A lone tyrosine was the only aromatic residue in the binding site of this target, a PAS domain-containing protein from Verrucomicrobiota. The rest of the mostly helical site mixed aliphatic side chains with polar and charged ones.

Target sequence: MVPDDLQNKAVQYVSGDMSAPERENFEVLLAWNTELRADVGRLSDAVGALALAEVPAGVTPSAGLKARILNSVAALAGQAGAEALVKTDAEGRIEWVNDAFTAMCGYSLDELKGRRPGAVLQGAETDSAAVGRIRDSMLAGRACRETLINYHKDGSAYRVDVRIDPILDEDGRRLCFVARERKLEMV

Starting minibinder, 67 residues: SDEELYKKLHRIFIYNVELLRERGVLITHEVRKVILRDIREESKREGIESEEQMDELEKRFVLGSNN

In silico complex, binder last:
Amino acid sequence: MVPDDLQNKAVQYVSGDMSAPERENFEVLLAWNTELRADVGRLSDAVGALALAEVPAGVTPSAGLKARILNSVAALAGQAGAEALVKTDAEGRIEWVNDAFTAMCGYSLDELKGRRPGAVLQGAETDSAAVGRIRDSMLAGRACRETLINYHKDGSAYRVDVRIDPILDEDGRRLCFVARERKLEMV
Amino acid sequence: SDEELYKKLHRIFIYNVELLRERGVLITHEVRKVILRDIREESKREGIESEEQMDELEKRFVLGSNN
């Protein structure tokens, strides 16, 4: 069952009581957690049914517009699969990654689960100052964004833009961290 | 009127959000952006001057409640 703290966030998400960064981070949790998606779906259906009931029966978009929107959303879903996502526990140990992350780093979820990302991915050329700033931010429960050199399972180095955000409960305690990672193209 | 156009476009936006929810689509920030983009383009194709209304909808449904 979904914990009460996540259910409270689901209500905030559906009602629009989240800031843009909060929504983005919650959407990582939705990518991870099927039960949470189901809860959001039920809440959204109830709200949507009420909103749609206030629309006059003769006001609908054209069939062409509906088809274009469905196509645009399908294309977006393909793009969304390219962003690498990580969900950790409150101590920063990996609990879940998406396929884009495993493709980026070469490690499977089974190889990553329970470990800190830095313990697996960092190496000789990784900027120790950036690593220190990440550690300090995570210990303080603060968001951070850094560029790092990480190492693929095959040993090759790549540059990554890492955004890390804590997910906090109502009392300000850390529930977990979420990360969004993007491999940097050389310019 | 400008208010009537806004209400019409708002209803079209909500209709498409609910259609997508029925199909199992999670209505993320990016999904809302593409819905509004496509509505804006349809208004242009119909010769409707709607940029002010579309900007207000984007502020409300894409940028969120934070000021």

The tyrosine, target Y13, formed a backbone hydrogen bond with binder I27, in the loop joining the first two of the binder's three helices. Those two helices lay mainly against the target stretch from V55 to L76. Every structure and every effect on binding described here came from computation rather than experiment.

## Variant 1: I39K

I39K, in helix 2 of the binder, sent predicted binding far below that of the starting design. The isoleucine had only grazed target L65, yet with lysine the binder could not be placed reliably. So slight a contact hardly explained the loss, although a charge here may have disturbed the binder's own packing. The starting sequence remained the working design.

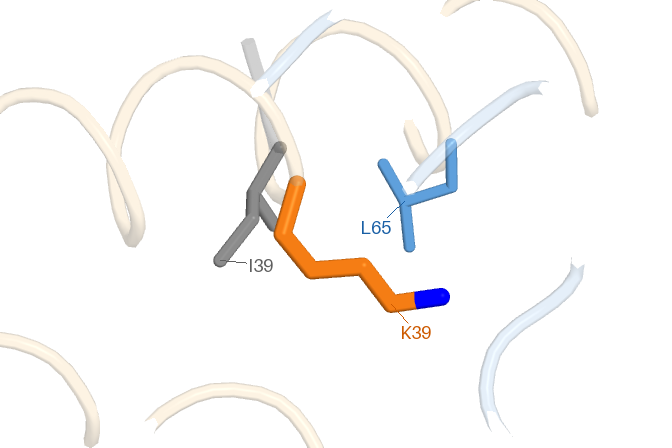
Binder I39K beside target L65, with the old side chain in gray, the new one in orange and target residues in blue. Here and below, any dashes link polar atoms that lie close in one sampled model; the discussion ignores those that don't recur across predictions.

## Variant 2: N66S

The N66S variant was expected to bind on par with the working design. In the binder's terminal loop, asparagine had brushed target S19, whereas serine found no lasting partner. A new contact between binder L26 and target R37 brought no evident benefit, and N66 stayed.

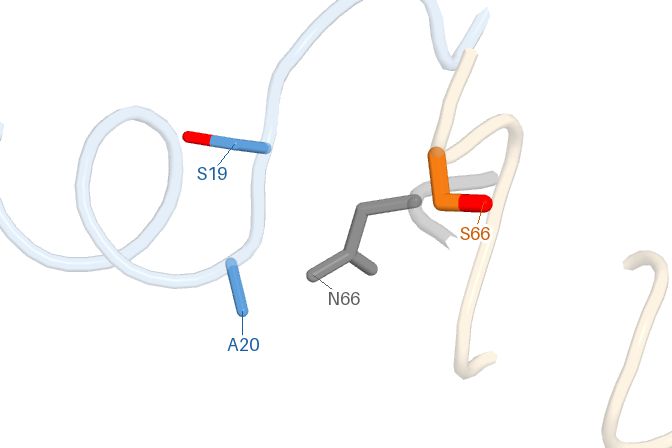
Binder N66S with target S19 and A20.

## Variant 3: I14L

For I14L, modelled binding to the target was steady. The helix 1 isoleucine had just reached target A51; leucine rested against target L52 instead, while binder Y15 lost contact with target T60. The two isomers appeared interchangeable, and I14 was retained.

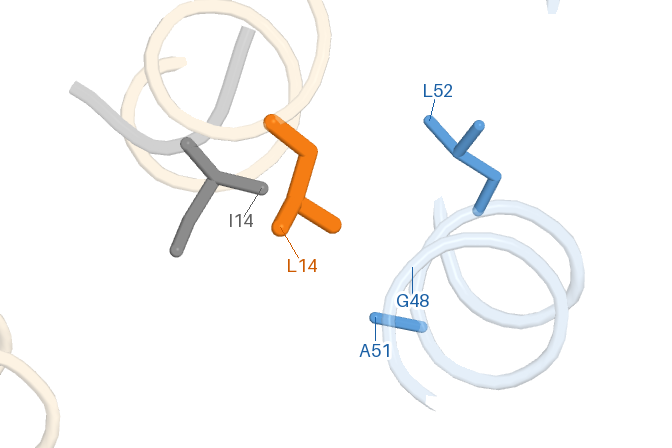
Binder I14L with target G48, A51 and L52.

## Variant 4: V34F

For the V34F variant, predicted affinity fell steeply relative to the working design. Valine in helix 2 had sat against target S72, and with phenylalanine no dependable bound arrangement emerged. The ring was probably too bulky for the space between the binder and target helices. The replacement was dropped.

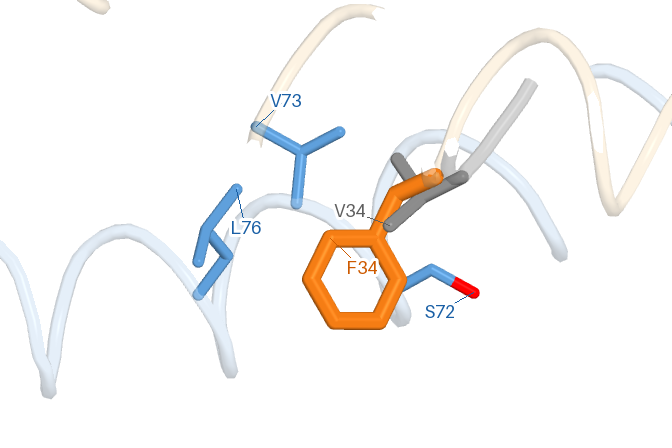
Binder V34F with target S72, V73 and L76.

## Variant 5: V62I

Following V62I, the binder was predicted to hold the target about as tightly as before. This helix 3 position lost its backbone hydrogen bond to target R23. Elsewhere, binder D38 met target R68 and binder L26 left target L30. These shifts were either minor or offsetting, and V62 stayed.

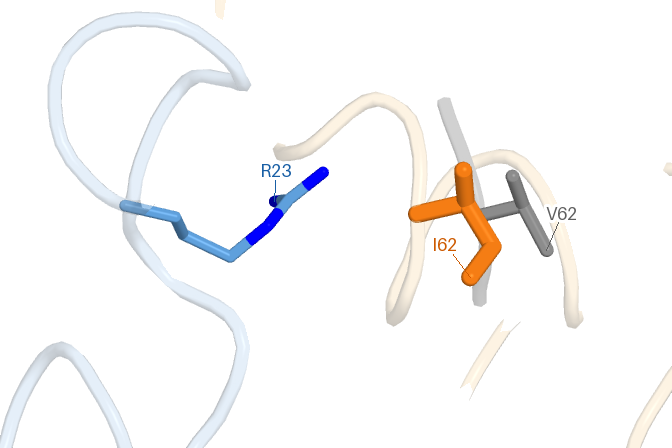
Binder V62I with target R23.

## Variant 6: R21K

R21K, in helix 1, left computed binding flat. Arginine had leaned on target S44. Lysine kept that contact and added a hydrogen bond to the S44 backbone and a salt bridge with target D45. Such polar pairs may only have repaid the cost of displacing water, and lysine was not adopted.

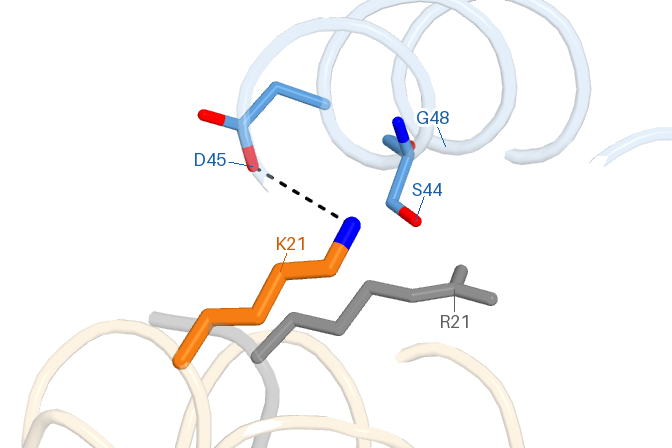
Binder R21K with target S44, D45 and G48.

## Variant 7: V34A

The V34A variant was expected to bind about as well as the working design. Alanine only skimmed target S72 and L76, and binder E30 lost its packing against L76. Taken with V34F, this suggested that the position could spare some bulk but had no room for a large ring. Valine was kept.

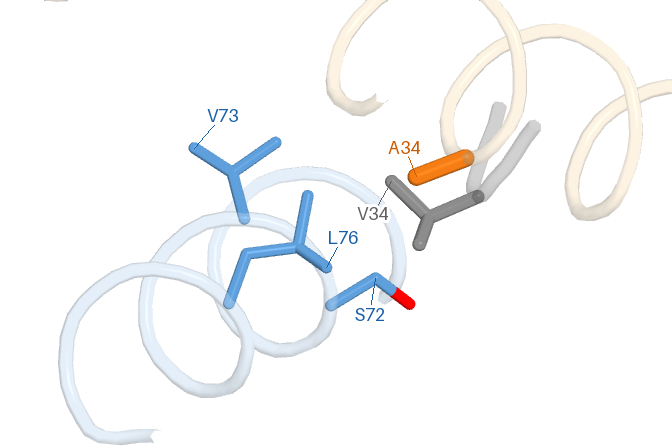
Binder V34A with target S72, V73 and L76.

## Variant 8: T28P

For T28P, predicted binding was much lower. Threonine, in the loop before helix 2, had lain against target E27, and the proline variant had no convincing placement. Its binder neighbors I27 and H29 had made backbone hydrogen bonds with target Y13 and E27, respectively. Proline restricts the backbone and lacks an amide hydrogen, so it plausibly distorted this segment. T28 remained.

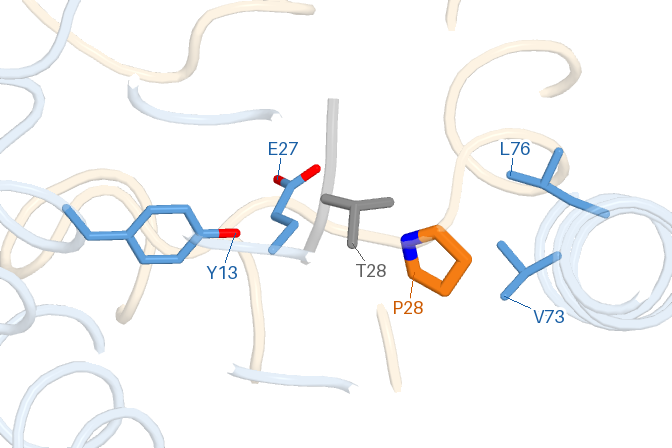
Binder T28P, laid onto the earlier design's pose, with target Y13, E27, V73 and L76.

## Variant 9: L20T

For the L20T variant, computed affinity stayed level. Threonine in helix 1 still reached target V73, as leucine had, perhaps through its methyl group. Binder Y15, L19 and L26 gained contacts with target K66, L70 and R37, respectively, while binder E30 parted from target L76. The working design was unchanged.

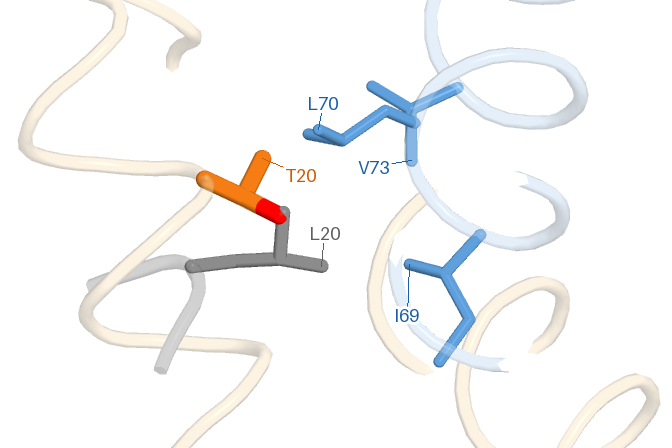
Binder L20T with target I69, L70 and V73.

## Variant 10: H10S

Following H10S, the binder was predicted to bind far more tightly. The helix 1 histidine had made no consistent target contact, and serine merely grazed target L52. The new packing lay elsewhere: binder K8 against target V59, binder I14 against target G48, and binder L26 against target A31. The smaller side chain may have let the helix settle more closely onto the target. H10S entered the working design.

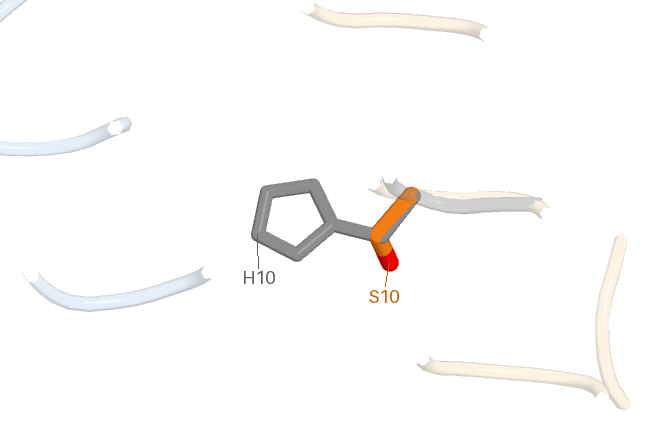
Binder H10S, with the old binder laid onto the new pose.

## Variant 11: I12E

I12E, also in helix 1, left modelled binding flat against the new working design. Glutamate preserved isoleucine's contact with target P61, reached target L65 and hydrogen-bonded to the backbone of target S62. Binder N67 gained a backbone bond with target M18, while binder Y15 left target T60. Placing a charge among nonpolar groups may have cancelled the gains, and I12 stayed.

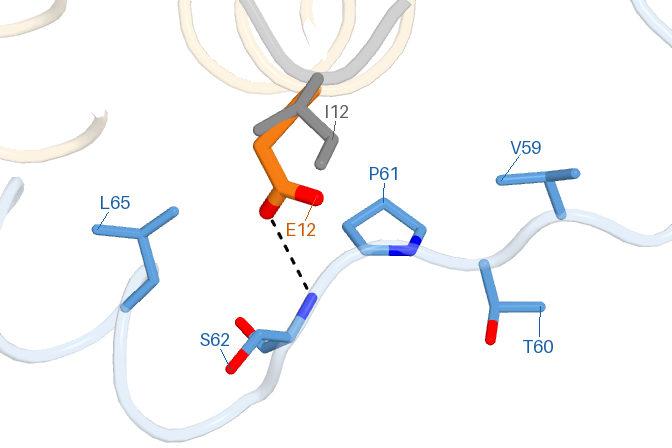
Binder I12E with target V59, T60, P61, S62 and L65.

## Variant 12: E18R

The E18R variant was expected to bind more strongly than the working design. Glutamate in helix 1 had held a negative charge close to target D45, and arginine formed a salt bridge with that same residue. Turning repulsion into attraction was the likely benefit, which would also explain why R21K, with no change of charge, had added nothing. E18R was carried forward alongside H10S.

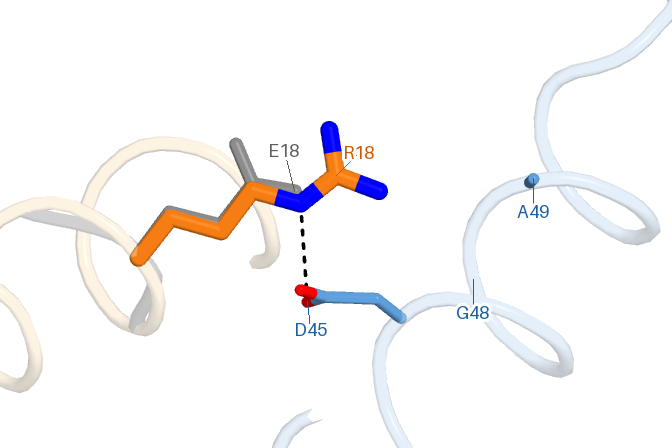
Binder E18R with target D45, G48 and A49.

## Variant 13: S65G

For S65G, predicted binding held steady. Neither serine nor glycine, at the end of helix 3, engaged the target consistently. A distant salt bridge appeared between binder K7 and target E54 without improving the result, and S65 was retained.

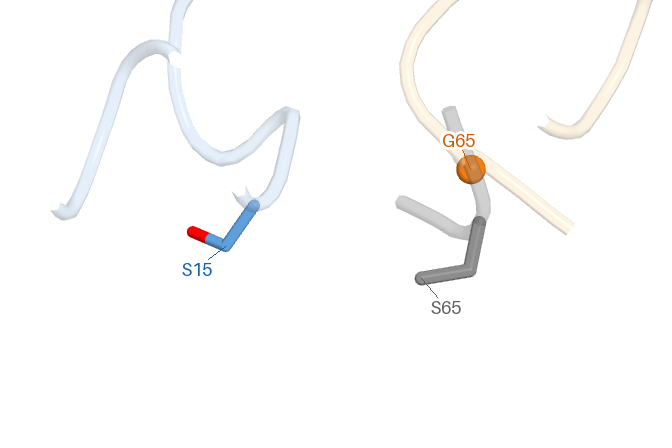
Binder S65G with target S15.

## Variant 14: V25I

For the V25I variant, modelled affinity stayed level with the working design. Both side chains, in the loop after helix 1, rested on target V73. Binder L20 shifted from target V73 to L70, and binder K7 again paired with target E54. The extra carbon seemed only to redistribute the packing, and V25 stayed.

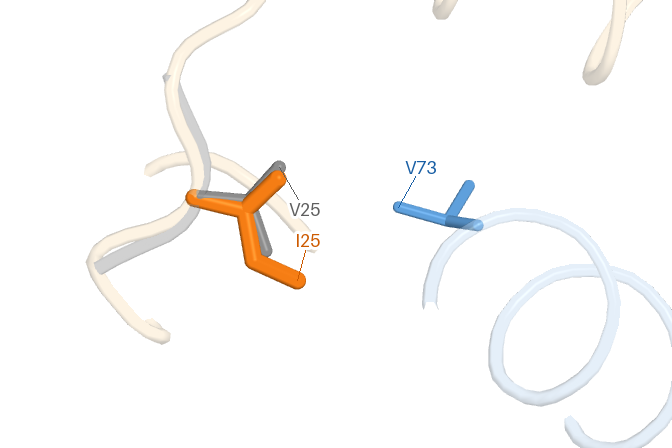
Binder V25I with target V73.

## Variant 15: S65K

Following S65K, the binder was predicted to bind about as tightly as the working design. The previously unengaged position made a backbone-to-backbone hydrogen bond with target G16, and binder N66 met target M18. Contacts so near the chain end may have been too mobile to matter, and the replacement was set aside.

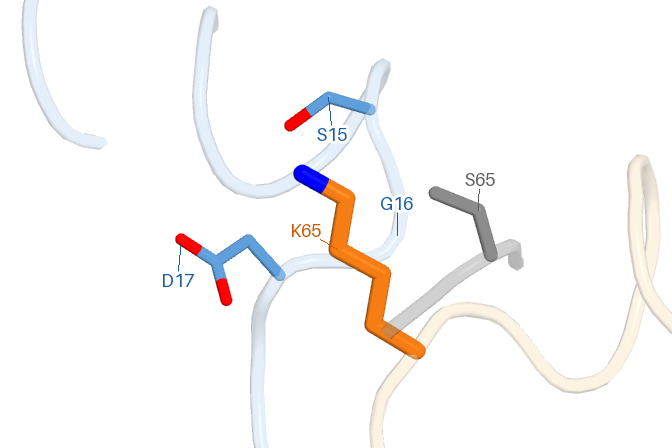
Binder S65K with target S15, G16 and D17.

## Variant 16: N16F

N16F, in helix 1, raised predicted binding above that of the working design. Asparagine had touched target I69, whereas phenylalanine spread across target P61, L65, K66 and I69. The ring probably filled a nonpolar hollow that suited the small amide poorly.

Binder K7 also paired with target E54, though that bridge had appeared earlier without benefit. The gain came despite binder R23 approaching the like-charged target K66 and binder Y15 leaving target T60. N16F joined the working design.

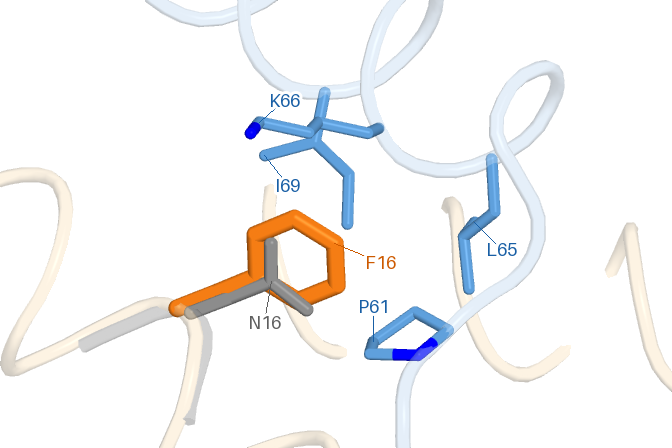
Binder N16F with target P61, L65, K66 and I69.

## Variant 17: K44R

The K44R variant was expected to show binding on par with the working design. Neither side chain at this helix 2 position kept in touch with the target, and the charge was conserved. K44 remained.

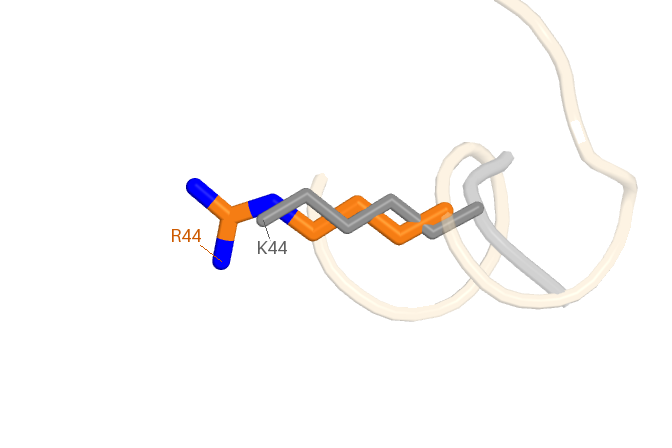
The K44R replacement on the binder.

## The resulting design

The best design combined H10S, E18R and N16F, all in helix 1. Its predicted binding was far stronger than at the start, and its interface was modelled with confidence.

Final sequence: SDEELYKKLSRIFIYFVRLLRERGVLITHEVRKVILRDIREESKREGIESEEQMDELEKRFVLGSNN

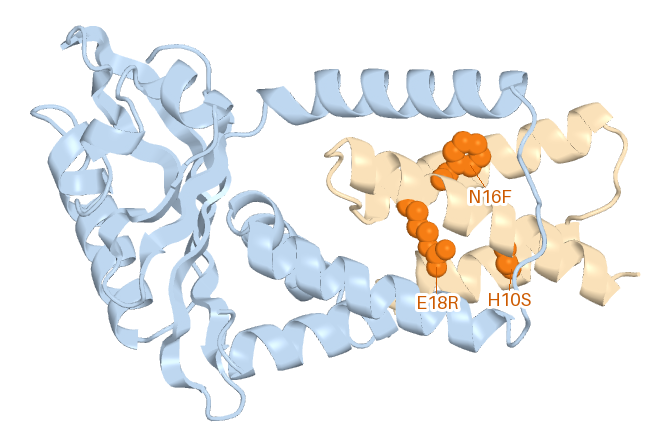
The whole final complex, with the target in pale blue, the binder in pale orange and the side chains that differ from the start as orange spheres.

The predictions favored a first helix with a small residue at position 10, a large hydrophobic ring at 16 against target P61, L65, K66 and I69, and a positive charge at 18 opposite target D45. Binder I12, I14, Y15, L19, L20, V25 and I35 supplied the surrounding nonpolar packing. Binder residues 26 to 29 met the region around target Y13 and E27, while binder R37 and D38 hydrogen-bonded to target S72 and binder E42 to target S62. Many of these supporting positions were never varied.

The predictions argued against a bulky ring at binder position 34, proline at 28 and lysine at 39, and showed no reward for conservative swaps or changes near the C terminus. Extra contacts alone were often not enough. The favored replacements were those that appeared to ease the fit, fill a nonpolar hollow or reverse an unfavorable charge.